Biochemist: What surface does this minibinder cover on its target, gamma-glutamylcyclotransferase from a Xanthomonadales bacterium?

The target sequence is: MSERRIDAFFYGLFMDQTLLKSLGIKPQYPRAGSVPGHALRIGQRATLVEDPQARAYGMVMALTQDELRQLYGAPGLLDYQPETVSVELTDGGTVAALCYTLPQAPAPEEANPDYARRLREVFRQLGFSTEALDTICGD

The 80-residue starting binder is: SALAELRELKANAESEDELRRLNRVERELEKYIEKSGGESPLDLAEALIELAREAEGSEEREFFFEFLRYLIRRYAADFV

Predicted starting complex, target first:
């Protein structure tokens, strides 16, 4: 029997499967998509915040509960909280997915230009549109 | 720093083979840093991915992935 997997939405560098695979995580069924009403915010750490005029872009991938616990149980990530989001898939359709976000948005003066540049590279490699790339601000 | 932690792993290596692998990783990362690469966890992860892609076999590729896994676990906040 196959192990149960949970769809999770990745909006940051973890959408790069190479990083997850190095940890022994085996993500399945990667699908590009977006979440309306959410905006990407990049401080020292990335998160999503509610914004009715925005859309956050990323990848849905199926992970086991143990893999998600391994990933988000790391030191420095324990304050991320799961929430369910409705992901509009680029190829059509909608799926419910877990999305891990911070309870507080980064301070406005927080910036991480190196993270933002790397995320744009990942988006480009995965074939995201210029609209998606434009949502990545390293301010 | 991540490179300083690599050097600590070398100092604690338990076998000649482990030391040889860590020496190889260190020297390749030092070349990357010298050629205008930074040495942040994100910089070193990118270098390790490239080095693994260019590796001539699966055993050599695993040398670079072993340290990549260490970096991601140690510096998870930089990758989230």
């Amino acid at each position: 029997m196959s192990e149960r997997r949970i769809d999770a939405f990745f909006y940051g560098l973890f959408m790069d499967q190479t990083l997850l695979k190095s940890l022994g995580i085996k993500p399945q069924y990667p699908r590009a998509g977006s979440v309306p009403g959410h905006a990407l915010r990049i401080g020292q750490r990335a998160t999503l915040v509610e914004d009715p005029q925005a859309r956050a872009y990323g990848m849905v991938m199926a992970l086991t509960q143990d893999e998600l616990r391994q990933l988000y149980g790391a030191p420095g990530l324990l304050d991320y909280q799961p929430e369910t989001v409705s992901v509009e898939l680029t190829d059509g359709g909608t799926v419910a997915a877990l999305c891990y976000t911070l309870p507080q948005a980064p301070a406005p003066e927080e910036a991480n230009p190196d993270y933002a540049r790397r995320l744009r590279e990942v988006f480009r490699q995965l074939g995201f549109s210029t609209e998606a790339l434009d949502t990545i601000c390293g301010d | 720093s991540a490179l300083a932690e690599l050097r600590e792993l070398k100092a604690n290596a338990e076998s000649e083979d482990e030391l040889r692998r860590l020496n190889r990783v260190e020297r390749e990362l030092e070349k990357y840093i010298e050629k205008s690469g930074g040495e942040s966890p994100l910089d070193l992860a990118e270098a390790l991915i490239e080095l693994a892609r260019e590796a001539e076999g699966s055993e050599e590729r695993e040398f670079f992935f072993e340290f990549l896994r260490y970096l991601i676990r140690r510096y998870a906040a930089d990758f989230v």

Structural biologist: It covers a hydrophobic patch formed by target Leu13, Phe14, Leu19, Leu23 and Leu77, with a charged edge at Asp114 and Arg118. The binder's fourth helix and terminal Val80 lie along the patch, while its third helix meets the edge. All structures and binding effects here, however plausible, are computed rather than measured.

Biochemist: Each candidate is built on the best design so far, the incumbent, and compared with it. What do the changes Asp78Gln and Phe79Tyr do?

Structural biologist: They are predicted to impair binding. In the fourth helix, position 78 still only grazes the target. Tyr79 keeps the packing on target Phe14, reaches Leu19 and adds backbone hydrogen bonds to Leu13 and Phe14. Those gains don't explain the decline.

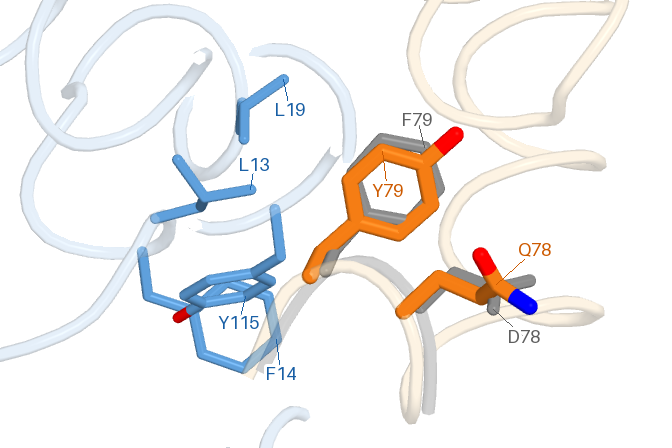
Phe79Tyr and Asp78Gln near target Leu13, Phe14, Leu19 and Tyr115, with old side chains gray, new ones orange and target residues blue. Throughout, dashed lines are the polar contacts of just the one model drawn; only those that persist from model to model count as bonds in the text.

Biochemist: What about Phe64Tyr with Arg69Lys?

Structural biologist: Predicted affinity is about the same, so the incumbent stays. Position 64 makes no lasting contact, and Lys69 lies against target Ser22 and Leu23 as arginine does, probably because both offer a long aliphatic stem.

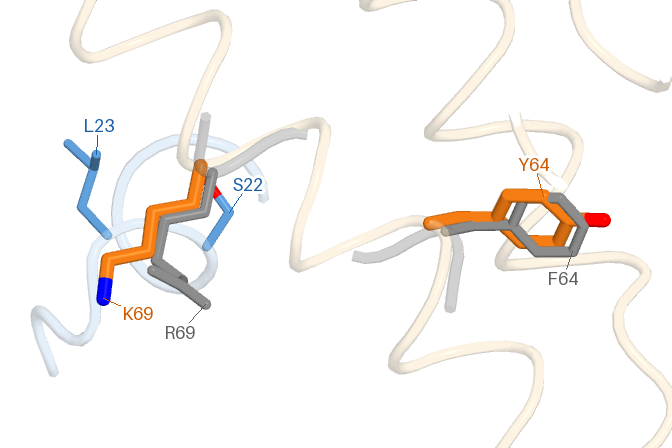
Arg69Lys and Phe64Tyr, with target Ser22 and Leu23.

Biochemist: And Ile49Val, Arg69Lys, Ile72His and Asp78Glu together?

Structural biologist: That candidate ranks far worse and cannot be placed reliably on the target. In the incumbent, Ile49 meets target Thr18, and Ile72 rests on target Leu19 and Leu23. Polar histidine may suit those leucines poorly, but its effect isn't isolated.

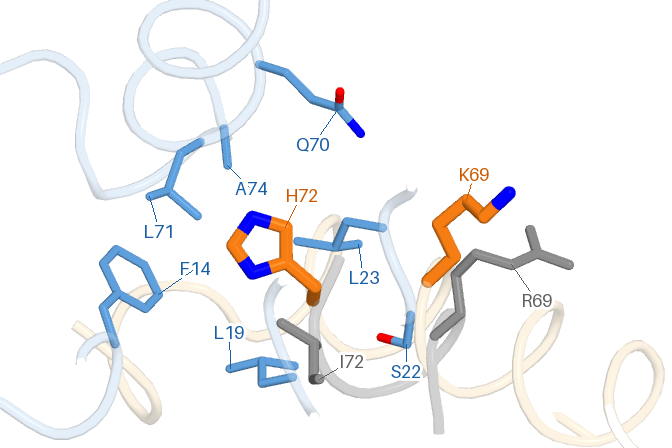
Ile72His and Arg69Lys near target Leu19, Ser22 and Leu23.

Biochemist: How do Leu42Glu, Arg73Gln, Ala76Ser and Phe79Tyr fare?

Structural biologist: Predicted affinity falls sharply, and the binding arrangement becomes uncertain. Leu42, in the third helix, normally nestles among target Leu13, Asp114, Tyr115 and Arg118. A carboxylate beside that leucine and aspartate is one plausible cause.

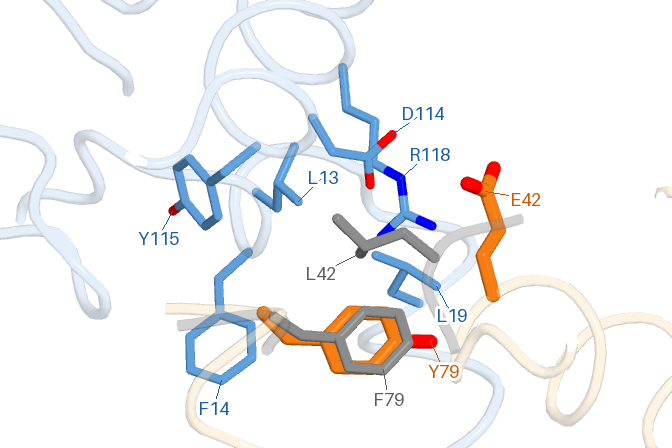
Leu42Glu and Phe79Tyr with target Leu13, Phe14, Asp114 and Arg118.

Biochemist: Suppose the changes are Leu42Phe, Glu46Met, Ile49Leu and Phe79Thr.

Structural biologist: They are predicted to destabilize the complex greatly, leaving no trustworthy structure. Methionine cannot keep Glu46's salt bridge to target Arg118, and threonine lacks the ring that Phe79 lays against target Phe14. Phenylalanine might also crowd position 42.

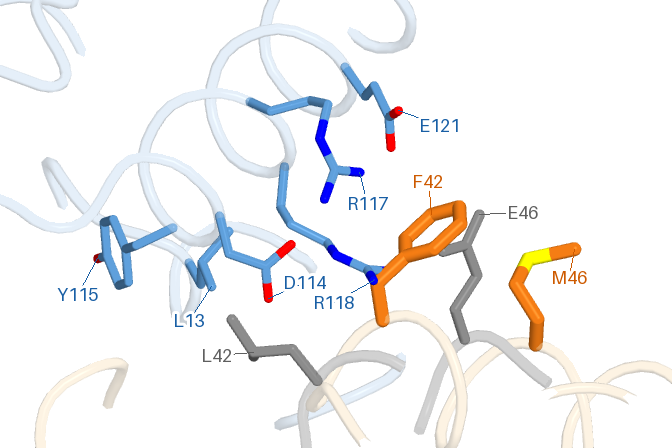
Leu42Phe and Glu46Met, overlaid on the incumbent's pose, near target Leu13, Asp114 and Arg118.

Biochemist: What happens with Glu46Gln and Arg73Lys?

Structural biologist: The candidate ranks about level with the incumbent. Gln46 replaces the salt bridge to target Arg118 with a hydrogen bond and packing, and sheds a like-charge approach to target Glu121, so the effects may cancel. Lys73 preserves the contact with target Leu23.

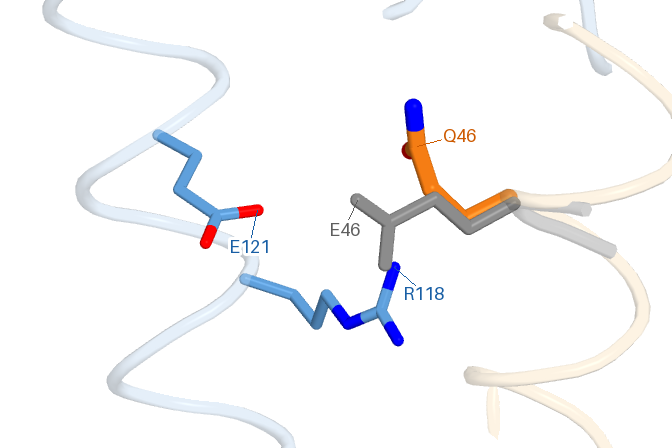
Glu46Gln beside target Arg118 and Glu121.

Biochemist: And Ser40Gln, Arg69His, Arg73Gln and Asp78Glu?

Structural biologist: Predicted affinity decreases steeply, with no dependable placement. Loop residue Ser40 and Asp78 only brush the target in the incumbent, whereas both arginines lean on target Leu23. Losing their long, positive side chains may matter, though the blame can't be apportioned.

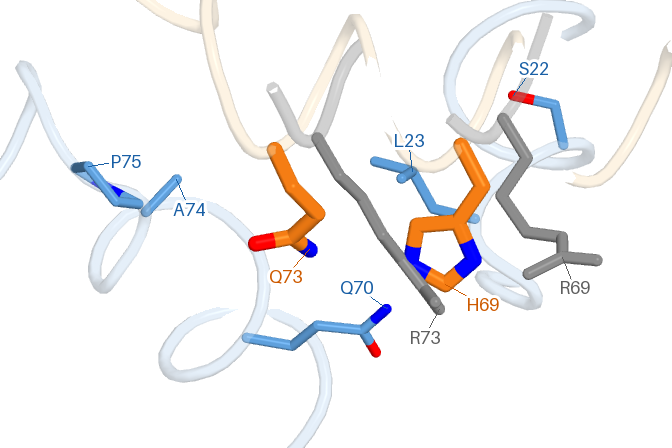
Arg69His and Arg73Gln near target Ser22, Leu23 and Ala74.

Biochemist: What comes of Glu14Arg, Leu42Ile, Ser58Glu and Phe63Ala?

Structural biologist: They are predicted to improve binding, and all four pass into the new incumbent. Only position 42 steadily touches the target: isoleucine keeps leucine's packing partners but loses the backbone hydrogen bond to target Arg118. Meanwhile, binder Ser40 gains a hydrogen bond to target Asp114, and binder Glu46 is no longer close to target Glu121. The third helix may sit more comfortably, but the other changes could contribute too.

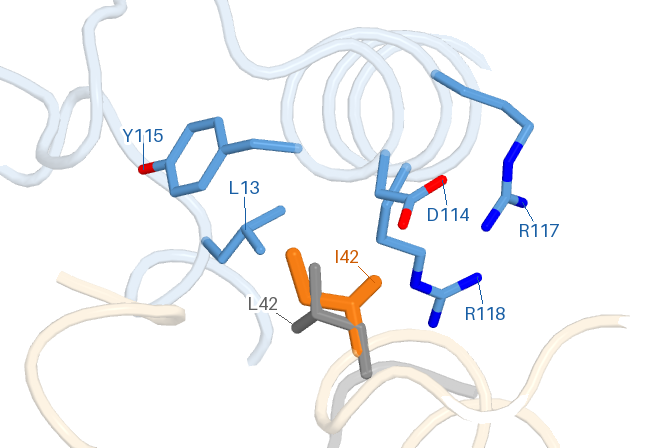
Leu42Ile among target Leu13, Asp114, Tyr115 and Arg118.

Biochemist: On that background, what do Ile49Leu, Phe65Leu, Arg69Trp and Arg73Met do?

Structural biologist: Predicted affinity falls. Leu49 only skims target Thr18, and position 65 loses its faint contact there. Trp69 keeps target Leu23 but gives up arginine's packing on target Ser22 and its hydrogen bond to that backbone. Met73 additionally reaches target Ala74, apparently without compensating.

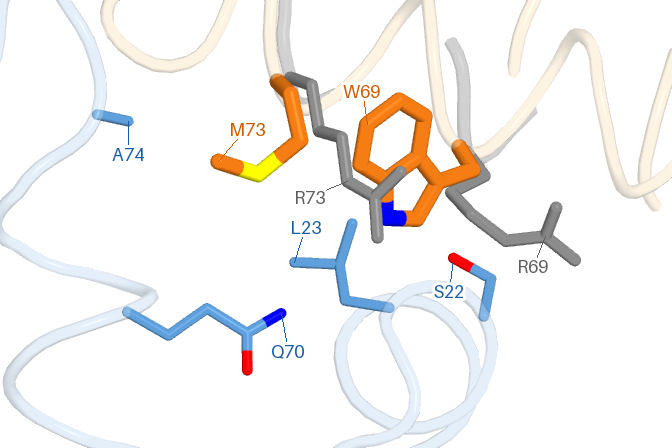
Arg73Met and Arg69Trp with target Ser22, Leu23 and Ala74.

Biochemist: How about Ile72Phe with Val80Tyr?

Structural biologist: This pair ranks far worse. Phe72 leaves target Leu19 for Phe14, Leu71 and Ala74. The binder's Tyr80 loses target Arg45 but hydrogen-bonds to target Tyr72 and the Tyr100 backbone. Elsewhere, binder Ser40 and Ile42 lose target Asp114, and Ile42 also loses Leu13, suggesting that the larger rings shift the binder.

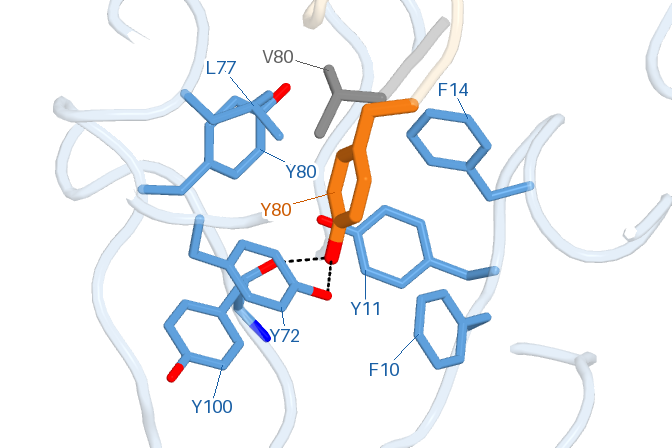
Val80Tyr among target Phe14, Tyr72, Leu77, Tyr80 and Tyr100.

Biochemist: What of Ala2Val, Ile42Val, Glu46Gln and Ile72Val?

Structural biologist: Predicted affinity holds roughly steady, and none is kept. Position 2 makes no stable contact. Val42 retains target Leu13 and Arg118 but drops Asp114 and Tyr115, while Val72 retains target Leu23 but drops Leu19. Gln46 again hydrogen-bonds to target Arg118. New contacts between binder Phe79 and target Leu13 may offset the lost packing.

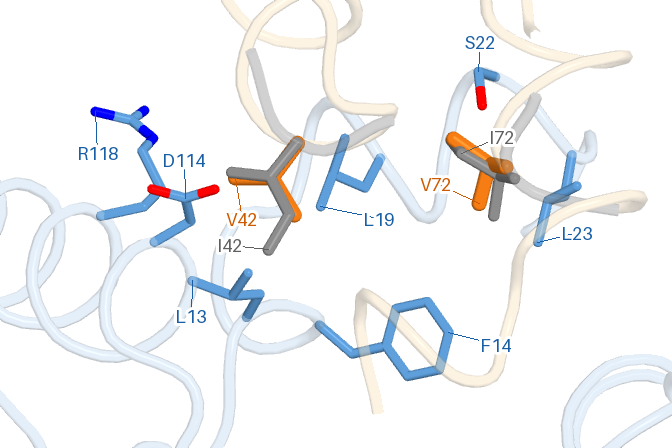
Ile42Val and Ile72Val with target Leu13, Leu19, Leu23 and Arg118.

Biochemist: And Ile33Val with Arg73Lys?

Structural biologist: The ranking is essentially unchanged, so the incumbent stands. Position 33, in the second helix, doesn't engage the target, and lysine again stands in for arginine against target Leu23.

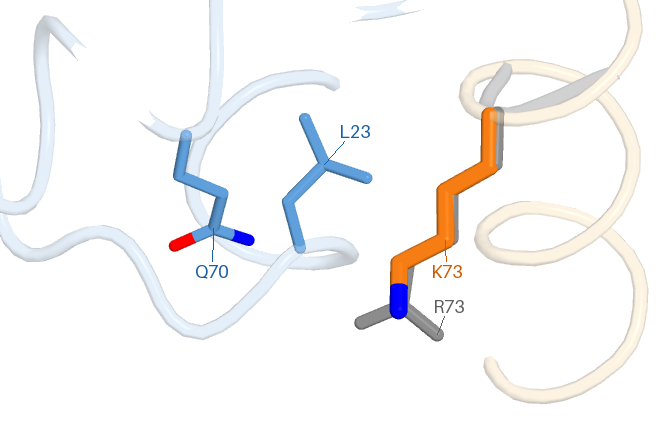
Arg73Lys near target Leu23 and Gln70.

Biochemist: What do Ile42Pro and Ala77Gly do?

Structural biologist: They are predicted to impair binding severely, and no credible arrangement emerges. Ile42's packing and Ala77's contact with target Arg45 are both at stake. Proline lacks a backbone amide hydrogen and glycine adds flexibility, so either might also disturb its helix.

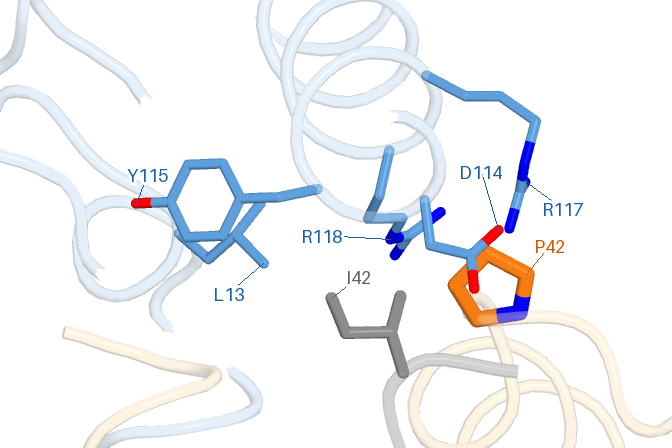
Ile42Pro, overlaid on the incumbent's pose, near target Leu13, Asp114, Tyr115 and Arg118.

Biochemist: How does Arg69Tyr with Val80Tyr compare?

Structural biologist: Predicted affinity decreases. Tyr69 still touches target Ser22 but loses the hydrogen bond there and the packing on Leu23. The binder's Tyr80 again bonds to target Tyr72 and Tyr100, while binder Ile49 and Leu68 come off target Thr18 and Ser22. Gains at the terminus seem to be paid for elsewhere.

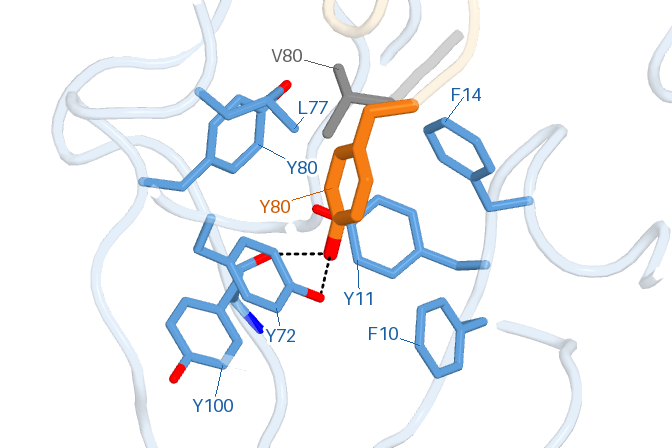
Val80Tyr with target Phe10, Tyr11, Tyr72 and Tyr100.

Biochemist: Consider Glu46Asp, Ile72Ala, Phe79Trp and Val80Ile.

Structural biologist: Together they are predicted to destabilize the complex substantially. Asp46 keeps the salt bridge to target Arg118 but loses the incumbent's bridge to Arg117. Ala72 offers the same target leucines less surface. Trp79 adds packing on target Leu13 and Leu19, and Ile80 trades target Arg45 for Tyr72. Binder Ser40 and Ile42 again lose target Asp114, perhaps displaced by a bulkier terminus.

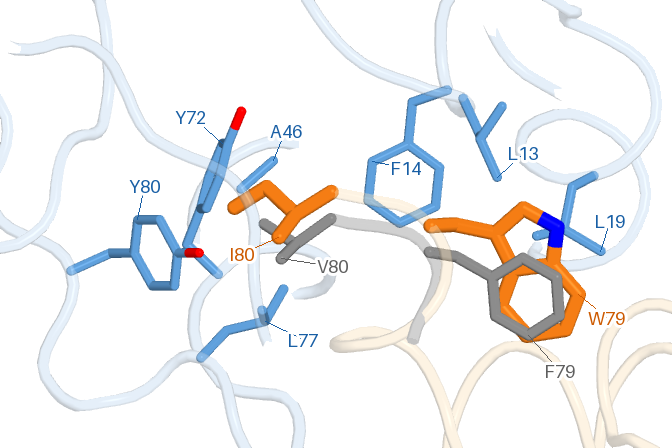
Val80Ile and Phe79Trp near target Leu13, Phe14, Leu19 and Tyr72.

Biochemist: And Ser40Asp with Leu68Glu?

Structural biologist: That candidate ranks worse. Asp40 forms a salt bridge with target Arg118, but faces a like charge at target Asp114, where serine makes a hydrogen bond. Glu68 swaps packing on target Ser22 for a hydrogen bond. Binder Ile42 loses target Leu13, Asp114 and Tyr115, possibly through the nearby repulsion.

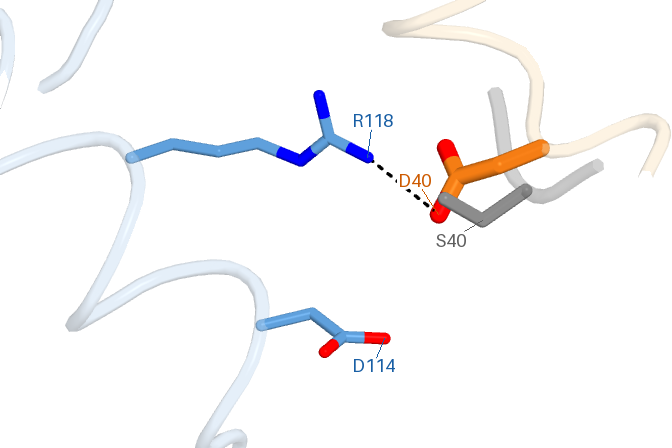
Ser40Asp beside target Asp114 and Arg118.

Biochemist: What about Ser40His, Ile72Leu, Arg73Met and Ala76Ser?

Structural biologist: Predicted affinity falls. His40 touches target Asp114 without serine's hydrogen bond. The others keep their partners, with Met73 adding target Ala74 and Ser76 bringing a hydroxyl beside target Leu77. The lost bond or added polarity may matter, but the contacts explain little.

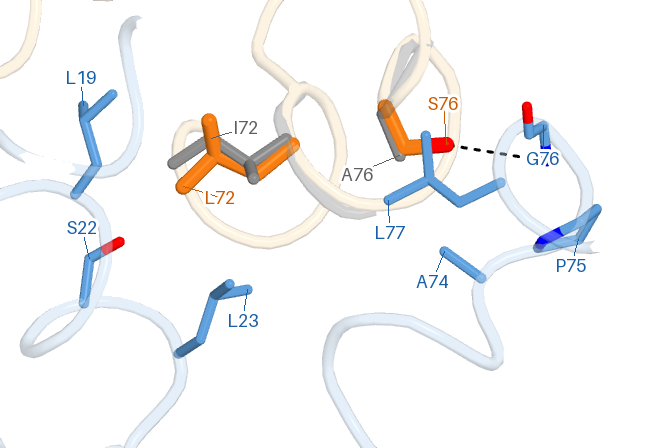
Ile72Leu and Ala76Ser with target Leu19, Leu23 and Leu77.

Biochemist: How do Ile72Val and Phe79Glu fare?

Structural biologist: They rank far worse, with no reliable structure of the complex. Since Val72 is tolerated in an earlier combination, suspicion falls on Glu79, which puts a charge where an aromatic ring meets target Phe14.

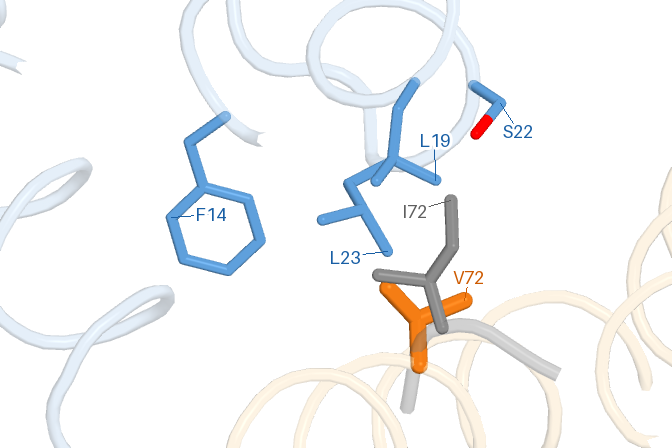
Ile72Val near target Phe14, Leu19 and Leu23.

Biochemist: What happens with Ile49Lys and Asp78Ala?

Structural biologist: Predicted affinity rises, and both changes are kept. Lys49 preserves isoleucine's packing on target Thr18 and adds a salt bridge to target Asp16, despite approaching target Arg118. Ala78, like aspartate, hardly meets the target. Binder Ala77 gains target Gly76, and Phe79 gains a backbone hydrogen bond to target Leu13, although Glu46 loses target Arg117 and nears Asp16. The new bridge is an appealing explanation, but neither change is isolated.

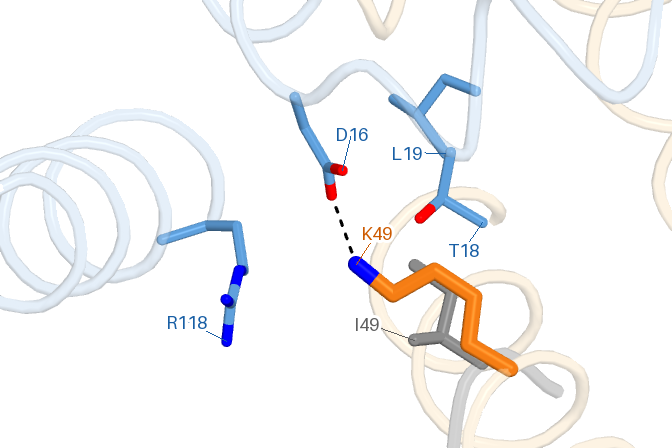
Ile49Lys with target Asp16, Thr18, Leu19 and Arg118.

Biochemist: Which design is best overall?

Structural biologist: That one, carrying Glu14Arg, Leu42Ile, Ile49Lys, Ser58Glu, Phe63Ala and Asp78Ala. It ranks far better than the start, and its interface is predicted with confidence.

Its sequence is: SALAELRELKANARSEDELRRLNRVERELEKYIEKSGGESPIDLAEALKELAREAEGEEEREAFFEFLRYLIRRYAAAFV

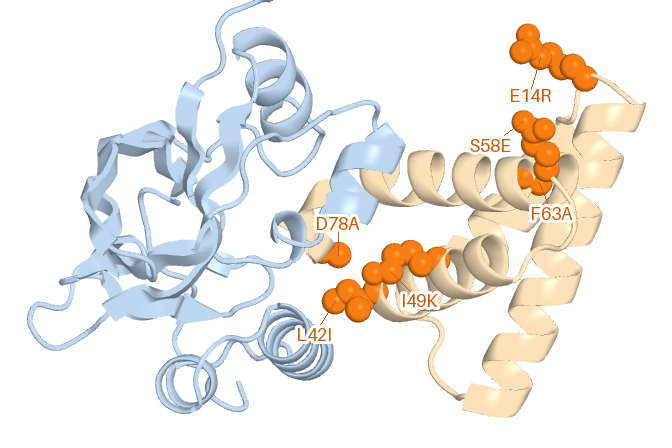
The whole final complex, with the target pale blue, the binder pale orange and side chains that differ from the start as orange spheres.

Biochemist: So what does this target want from a binder?

Structural biologist: Over the hydrophobic patch, the predictions favor closely fitted nonpolar side chains: Ile72 on target Leu19 and Leu23, Ala76 on target Leu77, Ala77 on target Arg45, and a compact Val80 among target Phe14, Leu77 and Tyr80. Binder Phe79 supplies both aromatic packing and backbone hydrogen bonds at target Leu13 and Phe14. Leu68 and the long side chains at 69 and 73 cover target Ser22 and Leu23, with lysine tolerated in place of either arginine.

At the charged edge, they favor a branched aliphatic residue at 42, glutamate or glutamine at 46 facing target Arg118, serine at 40 near target Asp114, and lysine at 49 reaching target Asp16.

They disfavor extra bulk at 80, rings at 69 or 72, acids at 40 or 42, loss of the ring at 79, and proline or glycine in the contacting helices. Those warnings all come from combined changes, so each is an inference. Several candidates gain local contacts yet rank worse, so a change is best judged by what happens across the whole interface.